# Designing a nanobody against GDP-mannose pyrophosphatase

The target is GDP-mannose pyrophosphatase from Gammaproteobacteria: MPKKLDPDVRVLHQGEFLLLLRREHWEYVIRPNSSGACFVIAVTDADELVLVEQYRWPLRVNTIELPAGIIGDSEAFADEDAATSALRELEEETGFRGRDARLIFTAPTAGGLTAEQSYFVRVTGLTRVSAGGGVDDEAITVHCVKVSEVDDFVAAQQARGLQVDARIFAALHLLSRERR

Starting nanobody, numbered sequentially along the chain: QVQLVETGGGLVQAGGSLRLSCAASGRISSTLIIAWFRQAPGTEREFVALIYWRGFAKYADSVKGRFVISRDNDKNMAYLQMNSLKSEDTAIYYCGALYETLRQVGPTPSRFHYWGQGTQVTVSS

In silico complex, binder last:
């Protein structure tokens, strides 16, 4: 069952992965079988923020990002929530299994472009259970970066021509708040 | 954690039809993609068809027009209707599943984390 749309929304185009919609005069996109995207704030016992490097086709470069995944439609599935999705995606992308996960912050992903919400999930109790890196052509590189060194790490990646997702700085702020 | 069980395999004459079923249980999500792959002796597992939660389907060129994938989300079932079968379709057919991600990736076996045990399809001439 596809996600129920508000009566004042029209579908302009249906792609394989996205719907192009229109509300009033505004065009935007959604993922039709999702309630949002989760972004994982996971820190190792060595105080390292877990980050991923991957190629982003729309940007045509590699990026540095938080581990992230799609949250399924929570109205259709009671078990689908941001914490559950975050644990699954963290392990699949990075090889770290988390013991505990909790949603700590929600914000729009890009309010002028999509109705998607970003769900920031704090994950603790990390244990490495595999190499991670996704599978085959996903080519995900895992970076474990000391929280105190993330700013320098980001500058170094930008000097290499990579782009860095702004949510990493939101994660640093949220971690800082937790430690006060 | 998804568990998958295939049924419906068997022996069929060339030109005939067969319908495979895949029952999914465990952690079901609207992001769950279900696919069929097949493997003949001495070959690698090859993509046959996949279906997204909302019913969008993709097919390998070798089966387009002959096979139809479908799913019943209320029953957590996926089906592969195989028509106009050829001897080349003889293989063990596997149902696979993965959760859709923020990466729009193609249908290779290594991307699928959950697998059934397979069901044999044999097409005789």

Nothing here is measured; every structure and outcome is a computed prediction.

## Contacts across the three CDRs

The first candidate carries S110N in CDR3, where the serine hydrogen-bonds to target D136 and rests against it. In simulations of the complex, the variant is predicted to bind about as favorably as the starting design, which remains the template. Asparagine keeps the hydrogen bond without the packing, so either small polar side chain seems adequate.

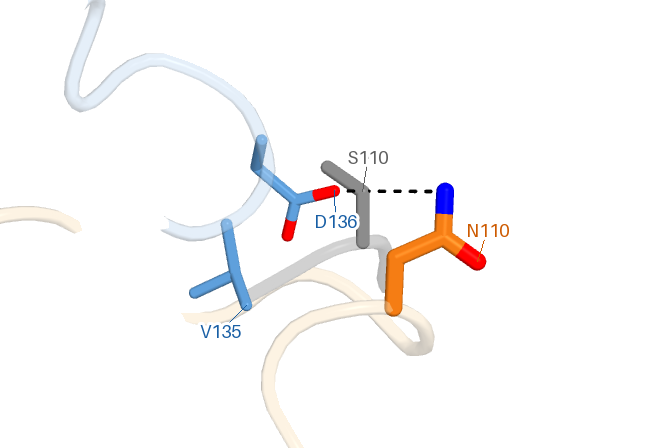
S110N near target V135 and D136, with the old side chain gray, the new one orange and target residues blue. Throughout, dashed lines are the polar contacts of just the one model drawn; the text goes by what most predictions agree on, which may be fewer bonds.

F56H replaces a CDR2 phenylalanine that lies against target E16. The predicted binding is weaker than the template's, and F56 stays. Histidine finds no lasting contact, although binder R111 now touches target D136. The smaller, more polar ring probably covers the glutamate's carbon chain less well.

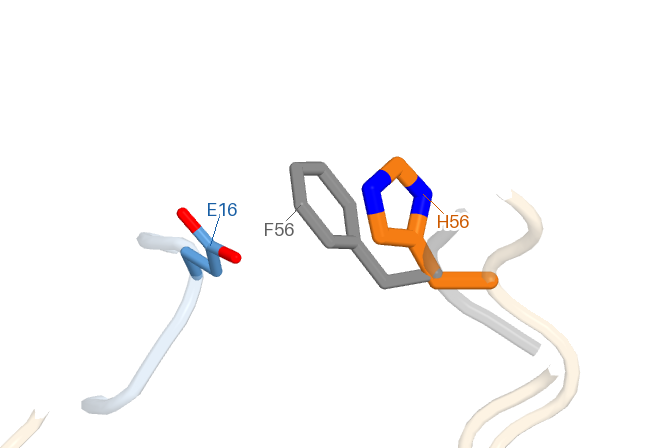
F56H beside target E16.

S30D alters a CDR1 serine that hydrogen-bonds to the target backbone at N33 and D73, with a further bond from its own backbone to N33. The prediction flags the variant as probably looser than the template, and the edit is dropped. No reliable binding mode emerges. Aspartate lacks serine's hydroxyl donor and would bring negative charge close to D73.

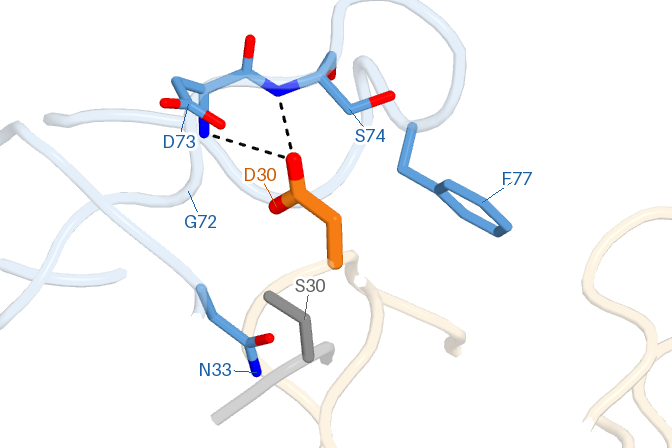
S30D near target N33, G72, D73, S74 and F77.

## CDR2 and the E16 loop

R54S shortens an arginine that hydrogen-bonds to the backbone of target G15 and E16 and leans on P32. The edit may make the binder more potent, by prediction, and this candidate becomes the template. Serine keeps the P32 contact, hydrogen-bonds to target Q14 and bonds to N33 through its backbone.

Nearby, binder S29, W53 and F56 gain contact with target G72, N33 and G15, respectively. CDR1 gives up the I28 contact with F77, the S29 bond to E80 and the S30 backbone bond to N33. A smaller residue may let the loops settle differently.

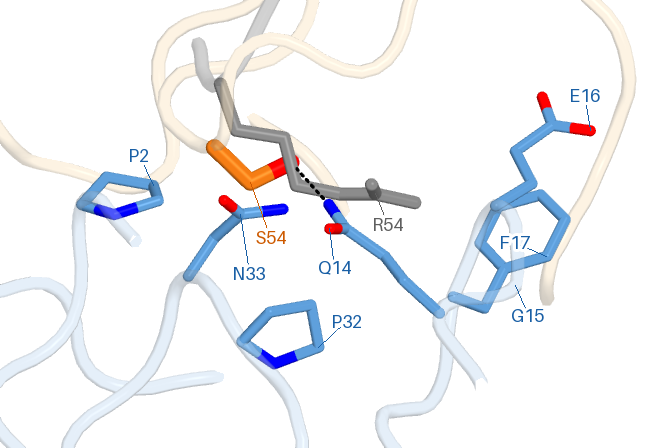
R54S among target P2, Q14, G15, E16, F17, P32 and N33.

Next is Y52H, at a tyrosine that hydrogen-bonds to target E16 and sits against E16 and F17. The resulting binder is predicted to be much tighter and takes over as the template. Histidine makes the same contacts. Elsewhere, the backbone of binder L102 gains a hydrogen bond to target R56, while S29 and S30 lose their packing against G72 and D73. These shifts do not readily explain so large a gain, though the compact ring may fit better.

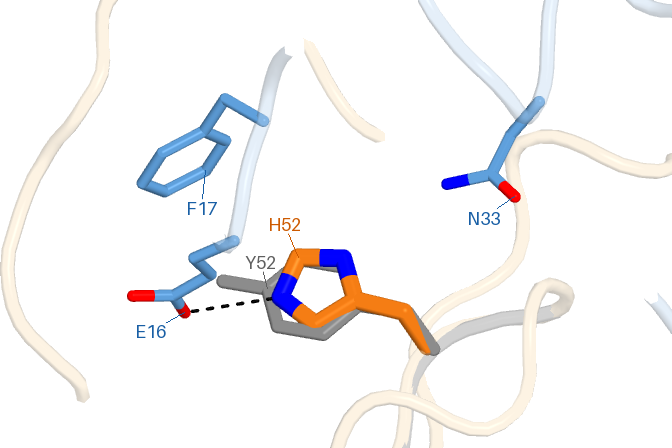
Y52H beside target E16, F17 and N33.

A57T changes a CDR2 alanine with no persistent target contact. In simulations, the variant is predicted to bind more favorably than the template, so T57 joins S54 and H52. Threonine also stays clear of the target, while binder S30 regains contact with D73 and R111 leaves V135. The effect is presumably indirect, perhaps through the loop's shape.

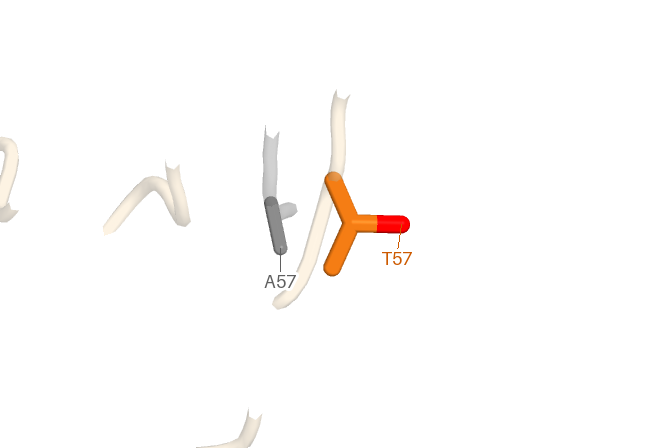
A57T, with no target residue close enough to be drawn.

## The middle of CDR3

R103Y replaces an arginine that forms salt bridges with target E93 and E138 and packs against both, as well as I140. The computed binding is greatly weakened, and the template stands. The variant cannot be placed on the target with confidence. A neutral aromatic ring probably cannot substitute for a positive charge between two glutamates.

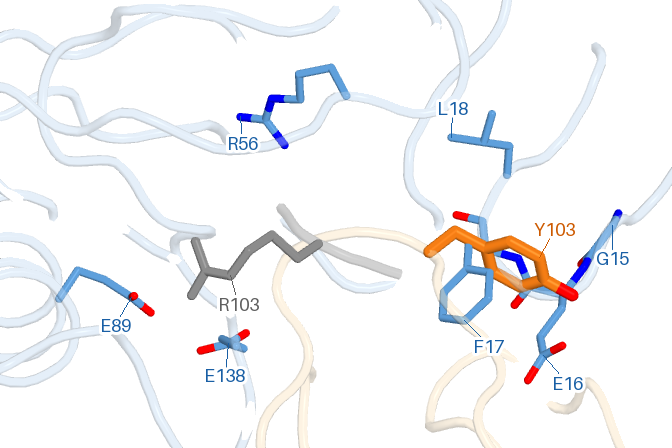
R103Y overlaid on the template's pose, with target G15, E16, F17, L18, R56, E89 and E138.

R103G removes the same side chain from its site by E93, E138 and I140. Modelling flags this candidate as probably far looser than the template, and it is discarded. Again the docking is uncertain. Since a bulky replacement and a minimal one both fare poorly, the likely cause is the loss of arginine's charge and reach.

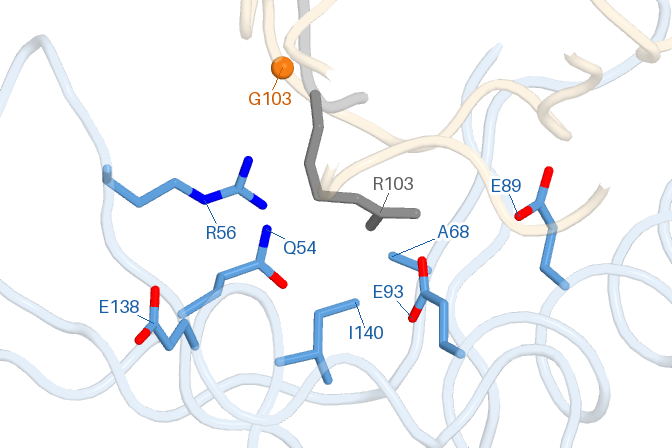
R103G near target Q54, R56, A68, E89, E93, E138 and I140.

E100W edits a glutamate that hydrogen-bonds to target N33 and lies against F17 and I70. The prediction is that it may leave the binder far less potent, so E100 is retained. No dependable complex is obtained. Despite the hydrophobic neighbors, the rigid indole may be too large, and it cannot accept a hydrogen bond as the carboxylate can.

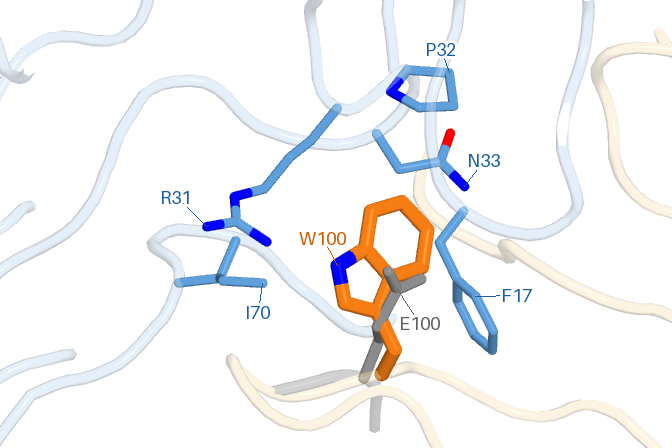
E100W among target F17, R31, P32, N33 and I70.

## The F17, F77, I70 and D136 surfaces

H52Y restores tyrosine, now alongside T57, where histidine hydrogen-bonds to target E16 and touches E16 and F17. The result is predicted to be a much looser binder than the template, which keeps H52. Tyrosine holds on to E16 but loses F17. Binder S54 gains a bond to Q14 and K58 packs against E16, while I28 and S30 leave F77 and R27 moves away from the like-charged R88. Histidine is thus preferred in both backgrounds. Tyrosine does touch F17 in the earlier one, so that contact alone cannot explain the preference.

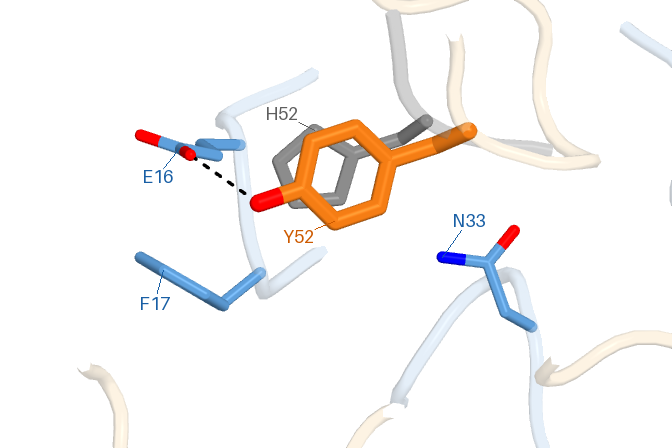
H52Y beside target E16, F17 and N33.

I28E swaps a CDR1 isoleucine that rests on target F77. In simulations, this variant is predicted to bind far less favorably than the template, and it is not carried forward. Its position on the target is unresolved. Glutamate would trade a hydrophobic contact for a negative charge near target D79 and E80, plausibly a double cost.

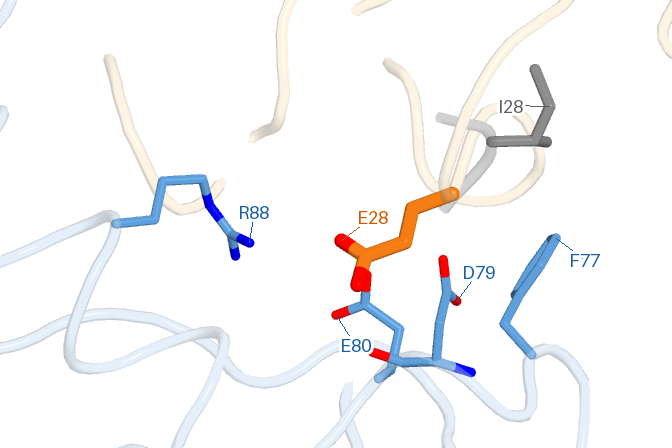
I28E overlaid on the template's pose, with target F77, D79, E80 and R88.

R111K changes a CDR3 arginine that forms salt bridges with target D137 and E138 and hydrogen-bonds to D136 through its backbone. Predicted binding is sharply weakened, and R111 stays. Lysine preserves both salt bridges, but the backbone bond disappears, as does the packing of binder R103 on E93 and H113 on V135. Charge alone seems insufficient; arginine's broad guanidinium group may help position the whole loop.

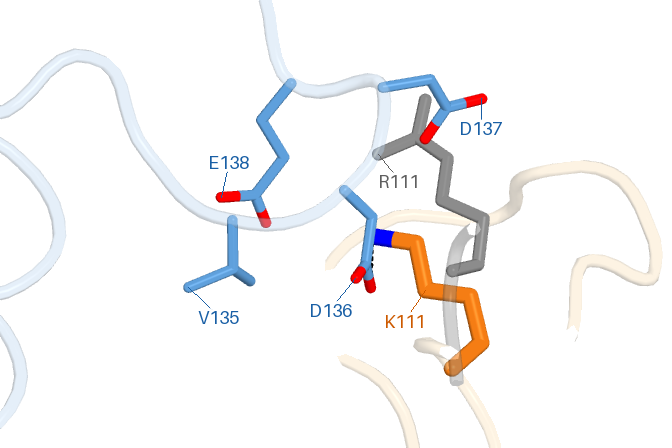
R111K beside target V135, D136, D137 and E138.

T31V substitutes a methyl for the hydroxyl of a CDR1 threonine that touches target I70. The prediction flags it as probably much looser than the template, and it is set aside. The modelling yields no trustworthy arrangement. The I70 contact does not explain this, since valine should suit it, but the hydroxyl may support the loop's conformation.

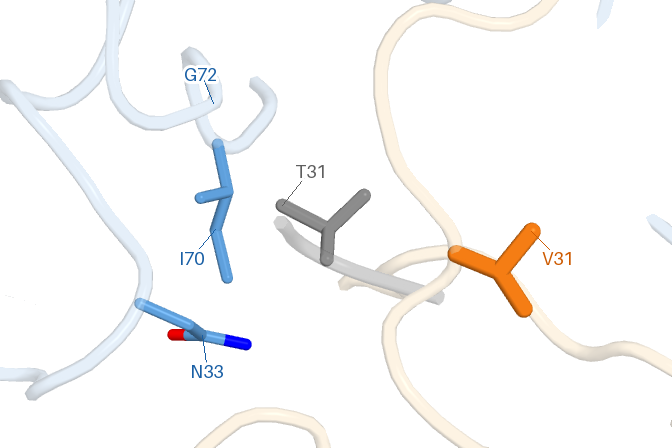
T31V overlaid on the template's pose, with target N33, I70 and G72.

H113L replaces a CDR3 histidine lying against target V135 and D136. The edit may make the binder much less potent, according to the prediction, and the template is unchanged. No convincing bound structure appears. A flat, polar ring probably suits this partly acidic surface better than a branched hydrocarbon.

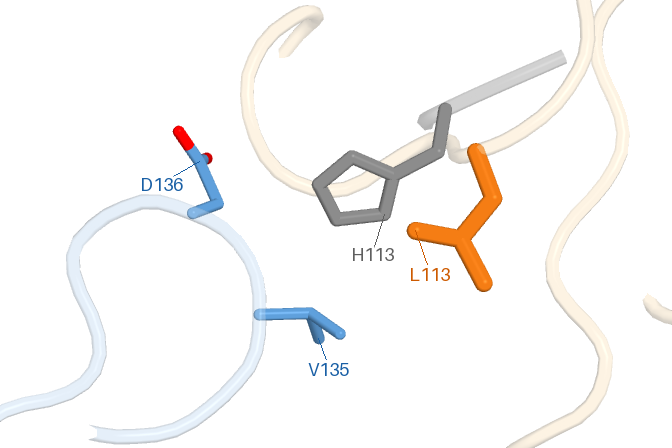
H113L overlaid on the template's pose, with target V135 and D136.

L50D edits a CDR2 leucine that only grazes target E16. The resulting binder is expected to be far looser than the template, so L50 remains. Where it would bind is uncertain. Losing so slight a contact is unlikely to account for this; aspartate may repel E16 or disturb the nanobody's own packing.

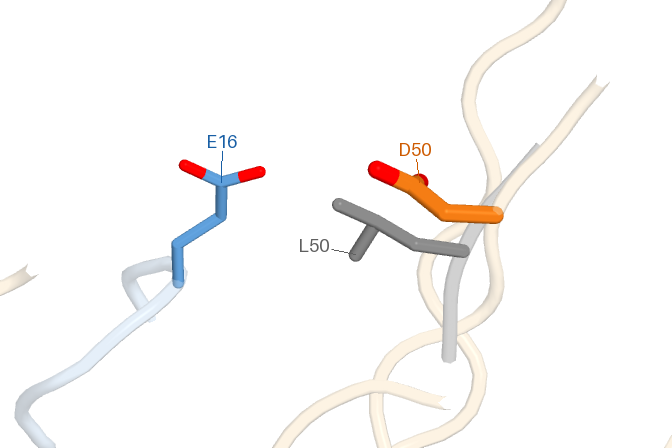
L50D near target E16.

## What the target wants

The best design combines R54S, Y52H and A57T, all in CDR2. It has a confidently modelled interface and is predicted to bind far better than the start.

Its sequence is: QVQLVETGGGLVQAGGSLRLSCAASGRISSTLIIAWFRQAPGTEREFVALIHWSGFTKYADSVKGRFVISRDNDKNMAYLQMNSLKSEDTAIYYCGALYETLRQVGPTPSRFHYWGQGTQVTVSS

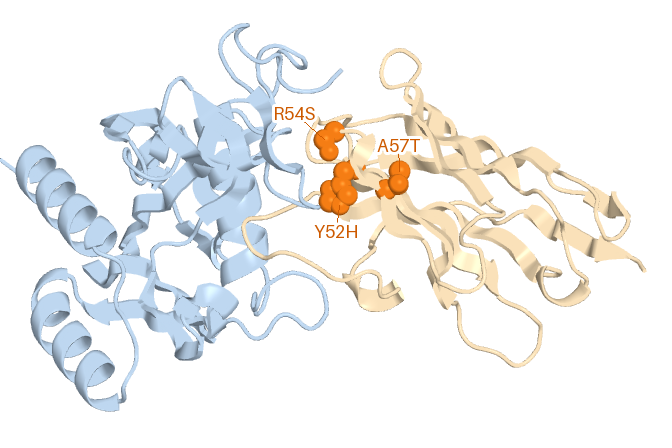
The whole final complex, with the target pale blue, the binder pale orange and side chains that differ from the start as orange spheres.

On CDR3, the predictions favor arginines facing the target's acidic residues: R103 for E93 and E138, and R111 for D137 and E138. They also favor H113 against V135 and D136, and E100 by N33, F17 and I70. Position 110 accepts serine or asparagine. Binder L102, never edited, packs against target A68, G69 and I70.

Around the target's E16 loop, they favor a compact histidine at binder position 52, a small serine at 54 and phenylalanine at 56, with threonine at 57 away from direct contact. The unedited K58 supplies a salt bridge to E16. On CDR1, they favor hydrophobic I28 against target F77 and the small hydroxyl side chains of S30 and T31.

The predictions argue against adding negative charge at binder positions 28, 30 or 50, all near acidic target residues, and against tryptophan at 100 or neutral replacements at 103. Even the conservative-looking R111K and T31V are strongly disfavored.